Scientist: What is the target, and where does the binder sit?

Colleague: It is a probable nicotinate-nucleotide adenylyltransferase from Actinomycetes. A 69-residue minibinder lies against a partly hydrophobic patch of its helices, bordered by loops and charged residues. Every structure and change in binding here is computed, not measured.

Scientist: The target sequence is: MGVMGGTFDPIHYGHLVAASEVADLFDLDEVVFVPSGQPWQKGRQVSAAEHRYLMTVIATASNPRFSVSRVDIDRGGPTYTKDTLADLHALHPDSELYFTTGADALASIMSWQGWEELFELARFVGVSRPGYELRNEHITSLLGQLAKDALTLVEIPALAISSTDCRQRAEQSRPLWYLMPDGVVQYVSKCRLYCGACDAGARSTTSLAAGNGL

The starting binder, our first baseline, is: QLSEPEQQFVAIMRLILEEAKKNGNEGFNEEKARQIFKALTKIFSDDFDDDEYDDLYEAFMEEVEEVLQ

The two are predicted to dock like this:
């Protein structure tokens, strides 16, 4: 079982391609997408968790191998990868978990709370652009400390799509078509997400601003 | 005729159900539909009262049954 964690504000083809490539390379039966409950490290207002959940459901509905889990949203409080993996393992005790993350994030994984325990809960898959490995000696050091197959690095098709750019485009009334699935484009429009100048008909945005815990 | 919040709710509901149909309904079931409806109730919050939510739920689950057949 692949695990694709993220804020997904919004989800876009960069996320979907990464999940699809990892599932193919490791012959995974499914990938579960896990929208974060409270993203602590964001310096901006984040769309309400339920909006991010529904966009992720829409984006993944056409793929029979993709699903969406609410474990981080329903737990409440700050989202930590250790807790996500523990909850998924409890729900799927017979599944081996493959946690997908960016190779850049792996360079600092030893600063994550309980980072050693993470490799007991899942196999990690670091995804990168071509040539990333040549520029990051920290990951090589990490590989030397880990058990065999605890971490695998893979290159995926590089897509220059980010949620930040998608949000900026929406704020400027620029097209979102072909950056994300058509259903997500329509959802953003119908809910008037990321529209700084249009408040009429906007669905209530839950103030999760700054990602601070309660 | 439907109010503006009802029109928006129905539009989002149909968008989700259209996406579910594209995959021959694999991985879609009544439990997932109930989770989706619960997410919608949190988004729309006090736009509807309990009776209105009950009517919306019945309409939603009728369409879900058609999708699952």
């Amino acid at each position: 079982m692949g695990v694709m964690g993220g804020t997904f504000d919004p989800i876009h083809y960069g996320h979907l391609v990464a999940a699809s490539e990892v599932a193919d390379l490791f012959d995974l039966d499914e990938v579960v997408f896990v929208p974060s409950g409270q993203p602590w490290q964001k310096g901006r207002q984040v769309s309400a968790a339920e909006h991010r959940y529904l966009m992720t459901v829409i984006a993944t509905a056409s793929n029979p191998r993709f699903s969406v889990s609410r474990v981080d949203i329903d737990r409440g409080g700050p989202t930590y990868t250790k807790d996500t993996l523990a909850d998924l393992h409890a729900l799927h005790p017979d599944s081996e978990l493959y946690f997908t993350t960016g190779a850049d994030a792996l360079a600092s994984i030893m600063s994550w709370q309980g980072w050693e325990e993470l490799f007991e809960l899942a196999r990690f898959v670091g995804v990168s652009r071509p040539g990333y490995e040549l520029r990051n000696e920290h990951i090589t050091s990490l590989l030397g400390q880990l058990a065999k197959d605890a971490l695998t690095l893979v290159e995926i098709p590089a897509l220059a799509i980010s949620s930040t750019d998608c949000r900026q485009r929406a704020e400027q009334s620029r097209p979102l078509w072909y950056l994300m699935p058509d259903g997500v484009v329509q959802y953003v429009s119908k809910c008037r997400l990321y529209c700084g100048a249009c408040d009429a008909g906007a669905r209530s945005t839950t103030s999760l601003a700054a990602g601070n815990g309660l | 005729q439907l109010s503006e919040p009802e029109q928006q709710f129905v539009a989002i509901m149909r968008l989700i159900l259209e996406e579910a149909k594209k995959n021959g309904n694999e991985g879609f079931n009544e439990e997932k539909a109930r989770q989706i409806f619960k997410a919608l109730t949190k988004i729309f919050s006090d736009d509807f009262d309990d009776d209105e939510y009950d009517d919306l739920y019945e309409a939603f689950m009728e369409e879900v049954e058609e999708v699952l057949q």

True or false: Q8→N, L15→R and I36→M would favor binding.

Colleague: False; predicted binding is far worse, with no reliable pose. In the baseline, binder Q8 hydrogen-bonds to target K190 and R203, L15 rests on target I58, G183, Q186 and Y187, and I36 covers target L54 and V57. Burying arginine's charge may be costly.

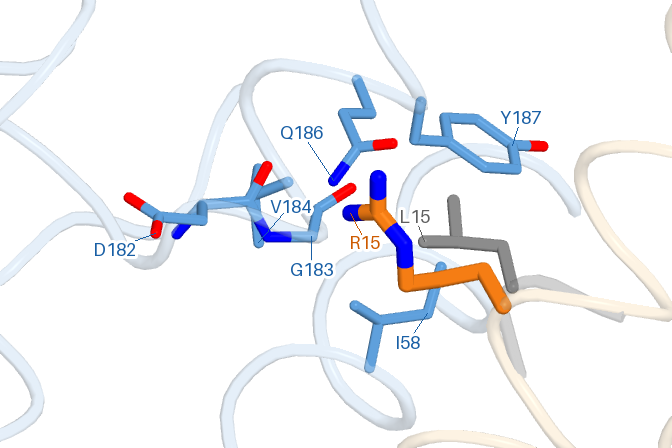
L15→R overlaid on the baseline pose, with the old side chain gray, the new one orange, and target residues including I58 and Y187 blue. Here and below, any dashes link polar atoms that lie close in one sampled model; the discussion ignores those that don't recur across predictions.

Scientist: E4→I, I16→L and I43→V: keep or toss?

Colleague: Toss; modelled binding worsens. Binder position 4 makes no lasting contact either way. L16 adds target V57, but the shorter V43, on the binder's second helix, loses target R203, which may outweigh that gain.

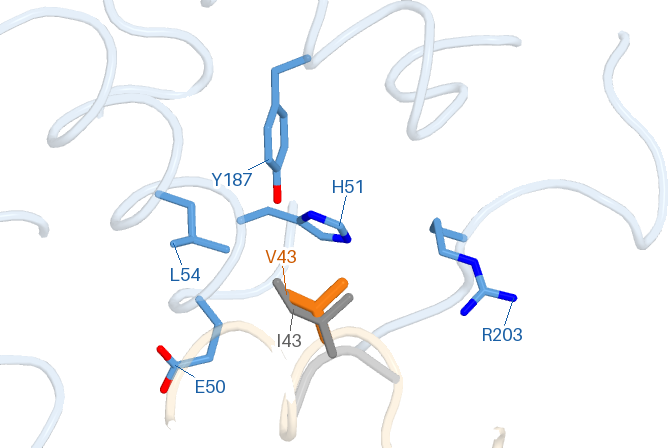
I43→V beside target E50, H51 and R203.

Scientist: Would N23→Y, E26→M and F44→E be worth adopting?

Colleague: No, predicted binding declines. In the binder's loop, Y23 keeps target S62 but loses P64, which binder M26 still touches. Binder E44 gives up the ring's packing against target R203 without forming a salt bridge instead.

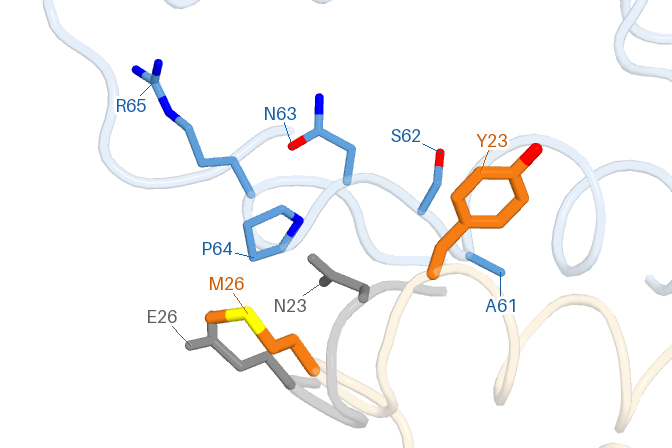
N23→Y and E26→M near target S62 and P64.

Scientist: True or false: Q8→M, L15→F and I43→L would improve on the baseline.

Colleague: False; they are expected to weaken binding. Binder M8 trades its hydrogen bonds for contact with target L208, and L43 loses target R203. Binder F15 adds target K190, but nearby I12 loses target Y187, perhaps through crowding.

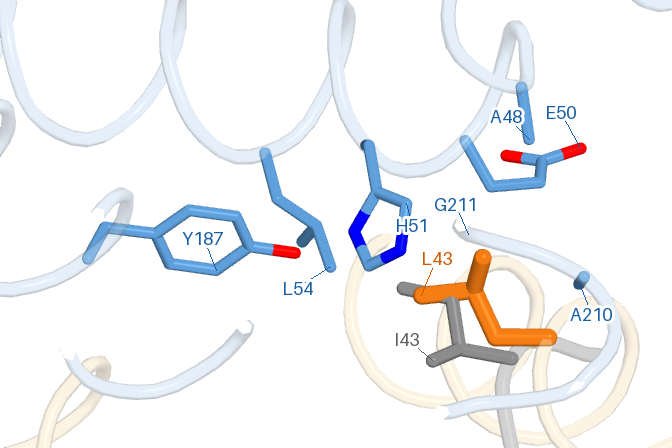
I43→L beside target E50, H51 and L54.

Scientist: Keep or toss L15→A, N23→H and F44→I?

Colleague: Toss; predicted binding falls sharply, and the binder cannot be placed with confidence. Alanine probably leaves a gap where leucine met target I58 and Y187, though the other mutations also alter contact residues.

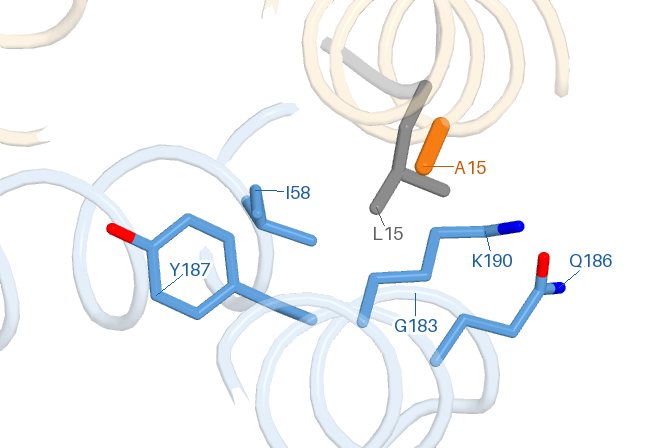
L15→A among target I58, Q186 and Y187.

Scientist: If A11→L, E26→P and K42→F were adopted, would they be worth keeping?

Colleague: No, computed binding is much poorer. Binder L11 settles against target K190 and P26 against target P64, but F42 cannot keep lysine's salt bridge to target E50. That lost charge pair is a plausible cause.

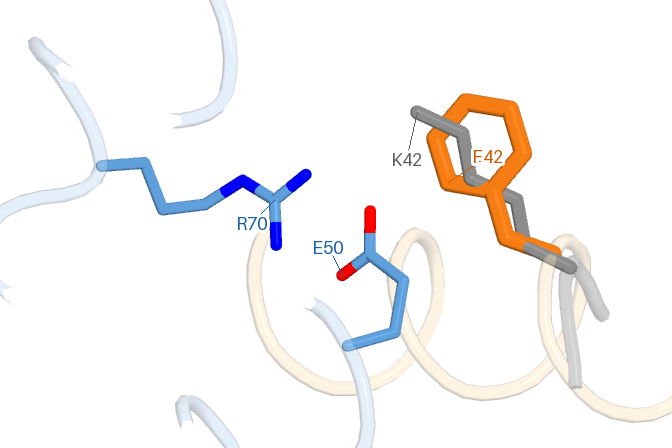
K42→F with target E50 and R70.

Scientist: True or false: E19→L, A39→F and F44→H would help binding.

Colleague: False; the prediction is far worse and offers no trustworthy pose. Binder A39 fits against target E50, Y53 and L54, where a ring may lack room, although this round doesn't isolate it.

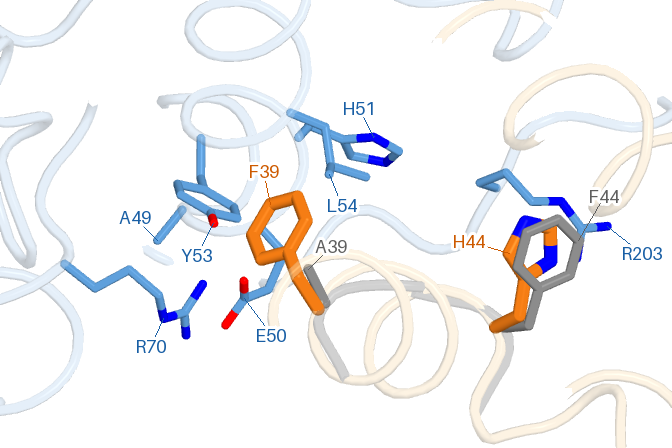
A39→F and F44→H overlaid on the baseline pose, near target Y53, L54 and R203.

Scientist: Q8→E, N23→Y and D46→E: keep or toss?

Colleague: Either; predicted binding barely changes, so the baseline stays. Binder E8 swaps its hydrogen bonds for a salt bridge to target R203, Y23 loses target P64, and position 46 remains unengaged. Gains and losses may cancel.

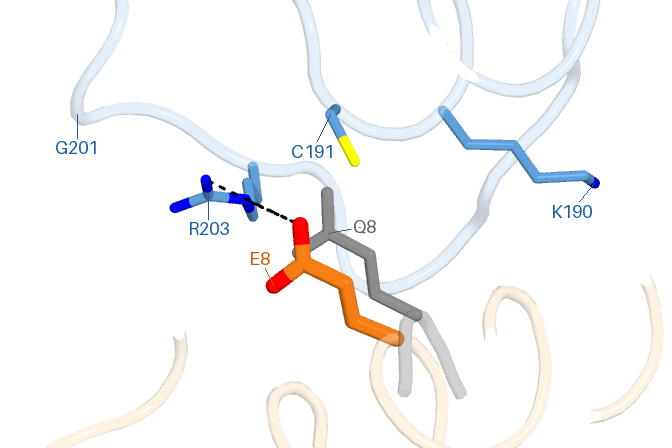
Q8→E near target K190 and R203.

Scientist: Would L15→K, E19→D and L40→K be worth taking?

Colleague: No, expected binding drops steeply, with no dependable placement. Binder L15 and E19 touch target I58, and L40 touches target L54. Lysines would presumably shed water against these hydrophobic residues with little compensation.

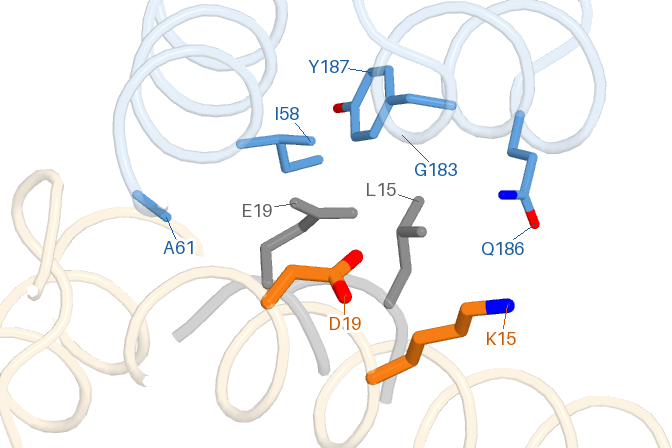
L15→K and E19→D overlaid on the baseline pose, near target I58, A61 and Y187.

Scientist: True or false: A11→L, I43→L and F44→A would favor binding.

Colleague: False; modelled binding weakens. The pose shifts, with binder positions 43 and 44 exchanging target R203 for L208, and binder L15 leaving target I58 and G183. New contacts, including binder L11 on target K190, apparently don't compensate.

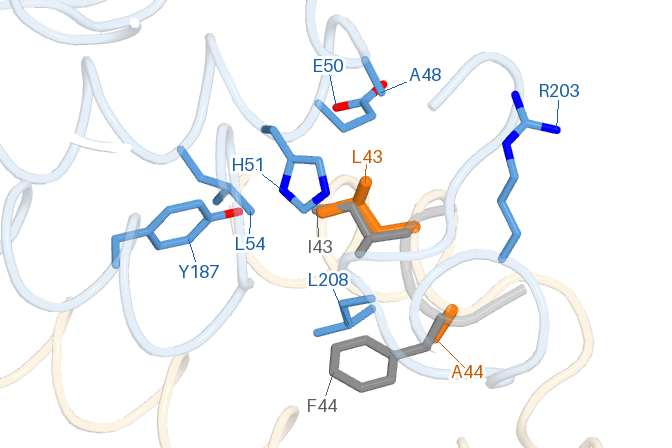
I43→L and F44→A near target H51, R203 and L208.

Scientist: Keep or toss Q8→E, I12→L and G27→H?

Colleague: Keep; predicted binding improves, making this the baseline. Binder E8 pairs with target R203, and L12 adds target K190 to Y187 and C191. Where glycine made no stable contact, binder H27 meets target E30 and S67 and hydrogen-bonds to P64's backbone. Any of these could contribute.

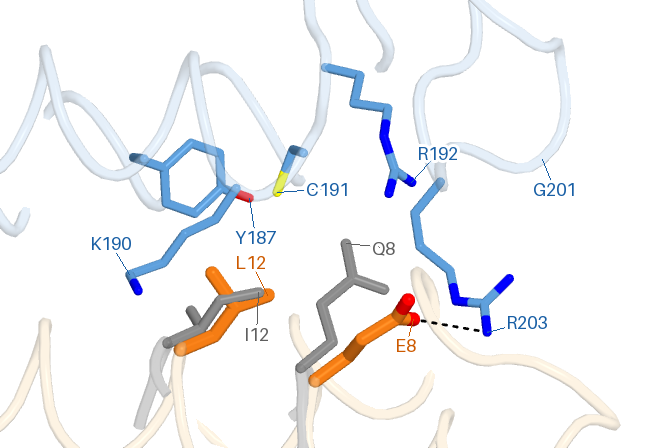
I12→L and Q8→E beside target Y187, K190, C191 and R203.

Scientist: Would adding L15→Q, E26→Q and I36→K be worthwhile?

Colleague: No, computed binding is far weaker, and no convincing pose emerges. Binder E26 only grazes target P64, so the likelier trouble is making binder L15 and I36 polar opposite target L54, V57 and I58.

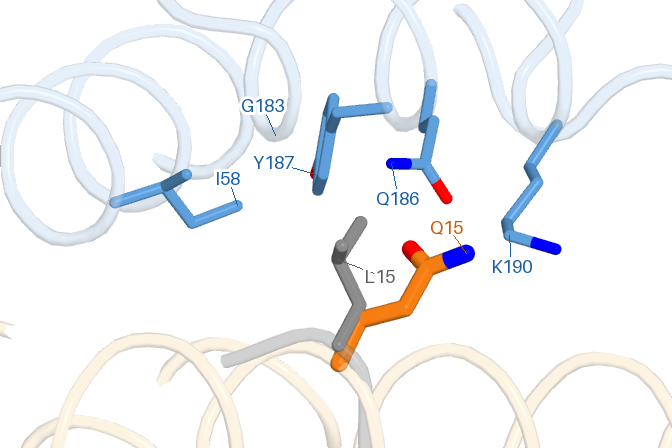
L15→Q overlaid on the baseline pose, near target I58, Q186 and Y187.

Scientist: True or false: L12→V, H27→Q and D47→G would beat the baseline.

Colleague: False; a large loss of binding is predicted. Binder V12 retains only target Y187, and Q27 loses target E30. Binder D47's salt bridge to target R203 disappears, as do that arginine's contacts with binder E8, I43 and F44, suggesting these interactions support one another.

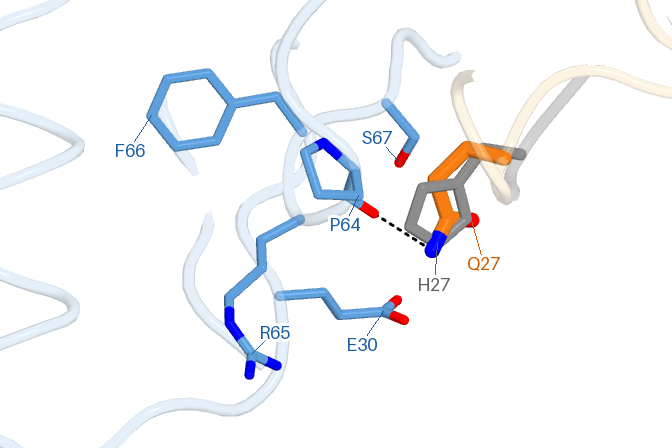
H27→Q near target E30, P64 and S67.

Scientist: E26→W, A39→H and F44→I: keep or toss?

Colleague: Toss; modelled binding is much worse, and the pose is uncertain. A ring again replaces binder A39, possibly crowding target E50 and Y53, while binder F44's aromatic face against target R203 is removed.

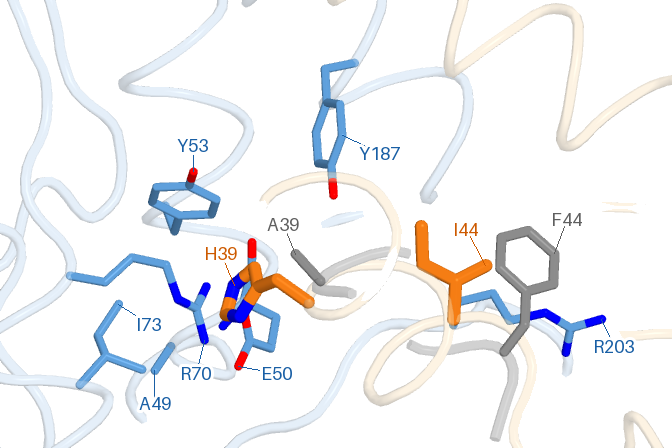
A39→H and F44→I overlaid on the baseline pose, near target E50, Y53 and R203.

Scientist: If A11→D, E26→P and T41→A were adopted, would they merit keeping?

Colleague: Yes, predicted binding improves greatly, and this becomes the baseline. Binder D11 only brushes target K190, and position 41 stays off the interface. Binder P26 now rests on target P64, while binder E19 and N25 gain hydrogen bonds to the backbones of target S62 and F66, respectively. Proline may stiffen the loop into a matching shape, but it also appeared in a far poorer variant alongside K42→F, so context seems to matter.

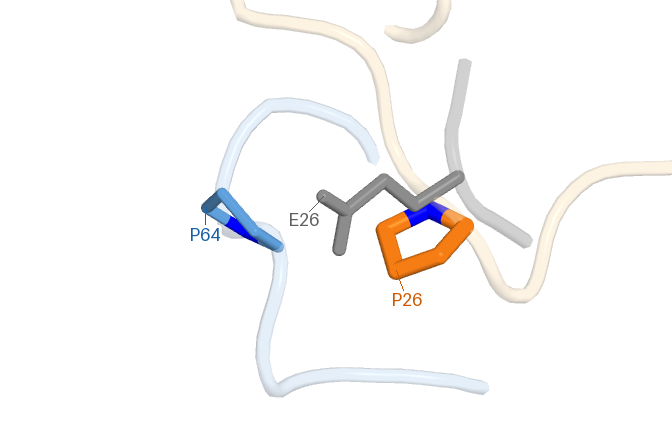
E26→P beside target P64.

Scientist: True or false: L12→F, P26→E and H27→N would favor binding.

Colleague: False; expected binding is far worse. Binder F12 keeps leucine's partners, but E26 scarcely reaches target P64, and N27 loses target E30 and R65 despite gaining a hydrogen bond to F66. The hydrogen bonds just gained by binder E19 and N25 vanish, consistent with proline organizing the loop.

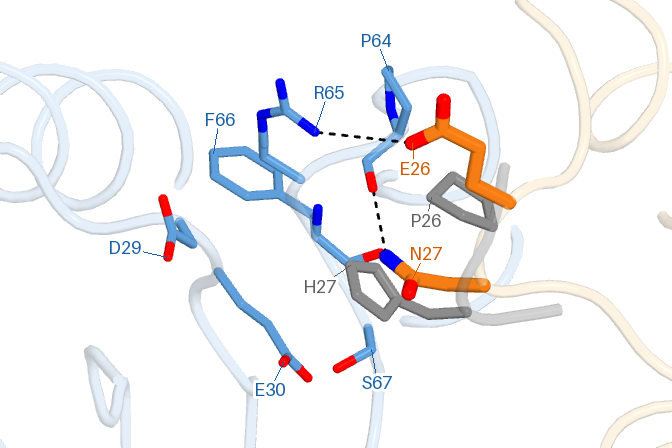
H27→N and P26→E near target E30, P64, R65 and F66.

Scientist: Which design comes out best?

Colleague: The one carrying Q8→E, A11→D, I12→L, E26→P, G27→H and T41→A, predicted to bind far better than the start. Its sequence is: QLSEPEQEFVDLMRLILEEAKKNGNPHFNEEKARQIFKALAKIFSDDFDDDEYDDLYEAFMEEVEEVLQ

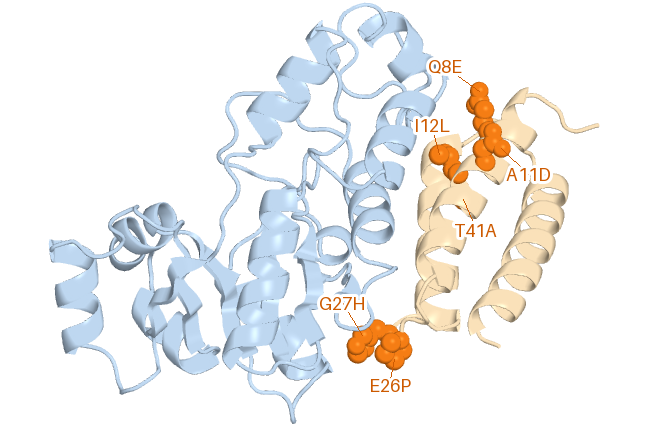
The final complex, with the target pale blue, the binder pale orange, and side chains that differ from the start as orange spheres.

Scientist: What does this target want from a binder?

Colleague: Mutations came in groups, so individual preferences are inferences. The predictions favor an aliphatic core: binder L12 and L15 against target Y187 and its neighbors, and binder I16, I36 and L40 along the target helix bearing L54, V57 and I58. They also favor a small residue at binder position 39 and a positive one at 42, facing target E50.

In the binder's loop, they favor P26 and H27 against the target stretch from P64 to S67, with neighboring residues hydrogen-bonding to its backbone. Binder I43, F44 and D47 seem worth retaining, since variants changing them fared worse, though the final contacts don't fully explain why.

The changes to avoid, by these predictions, are polar or tiny replacements for binder L15, charges at positions 36 and 40, and bulky rings at 39.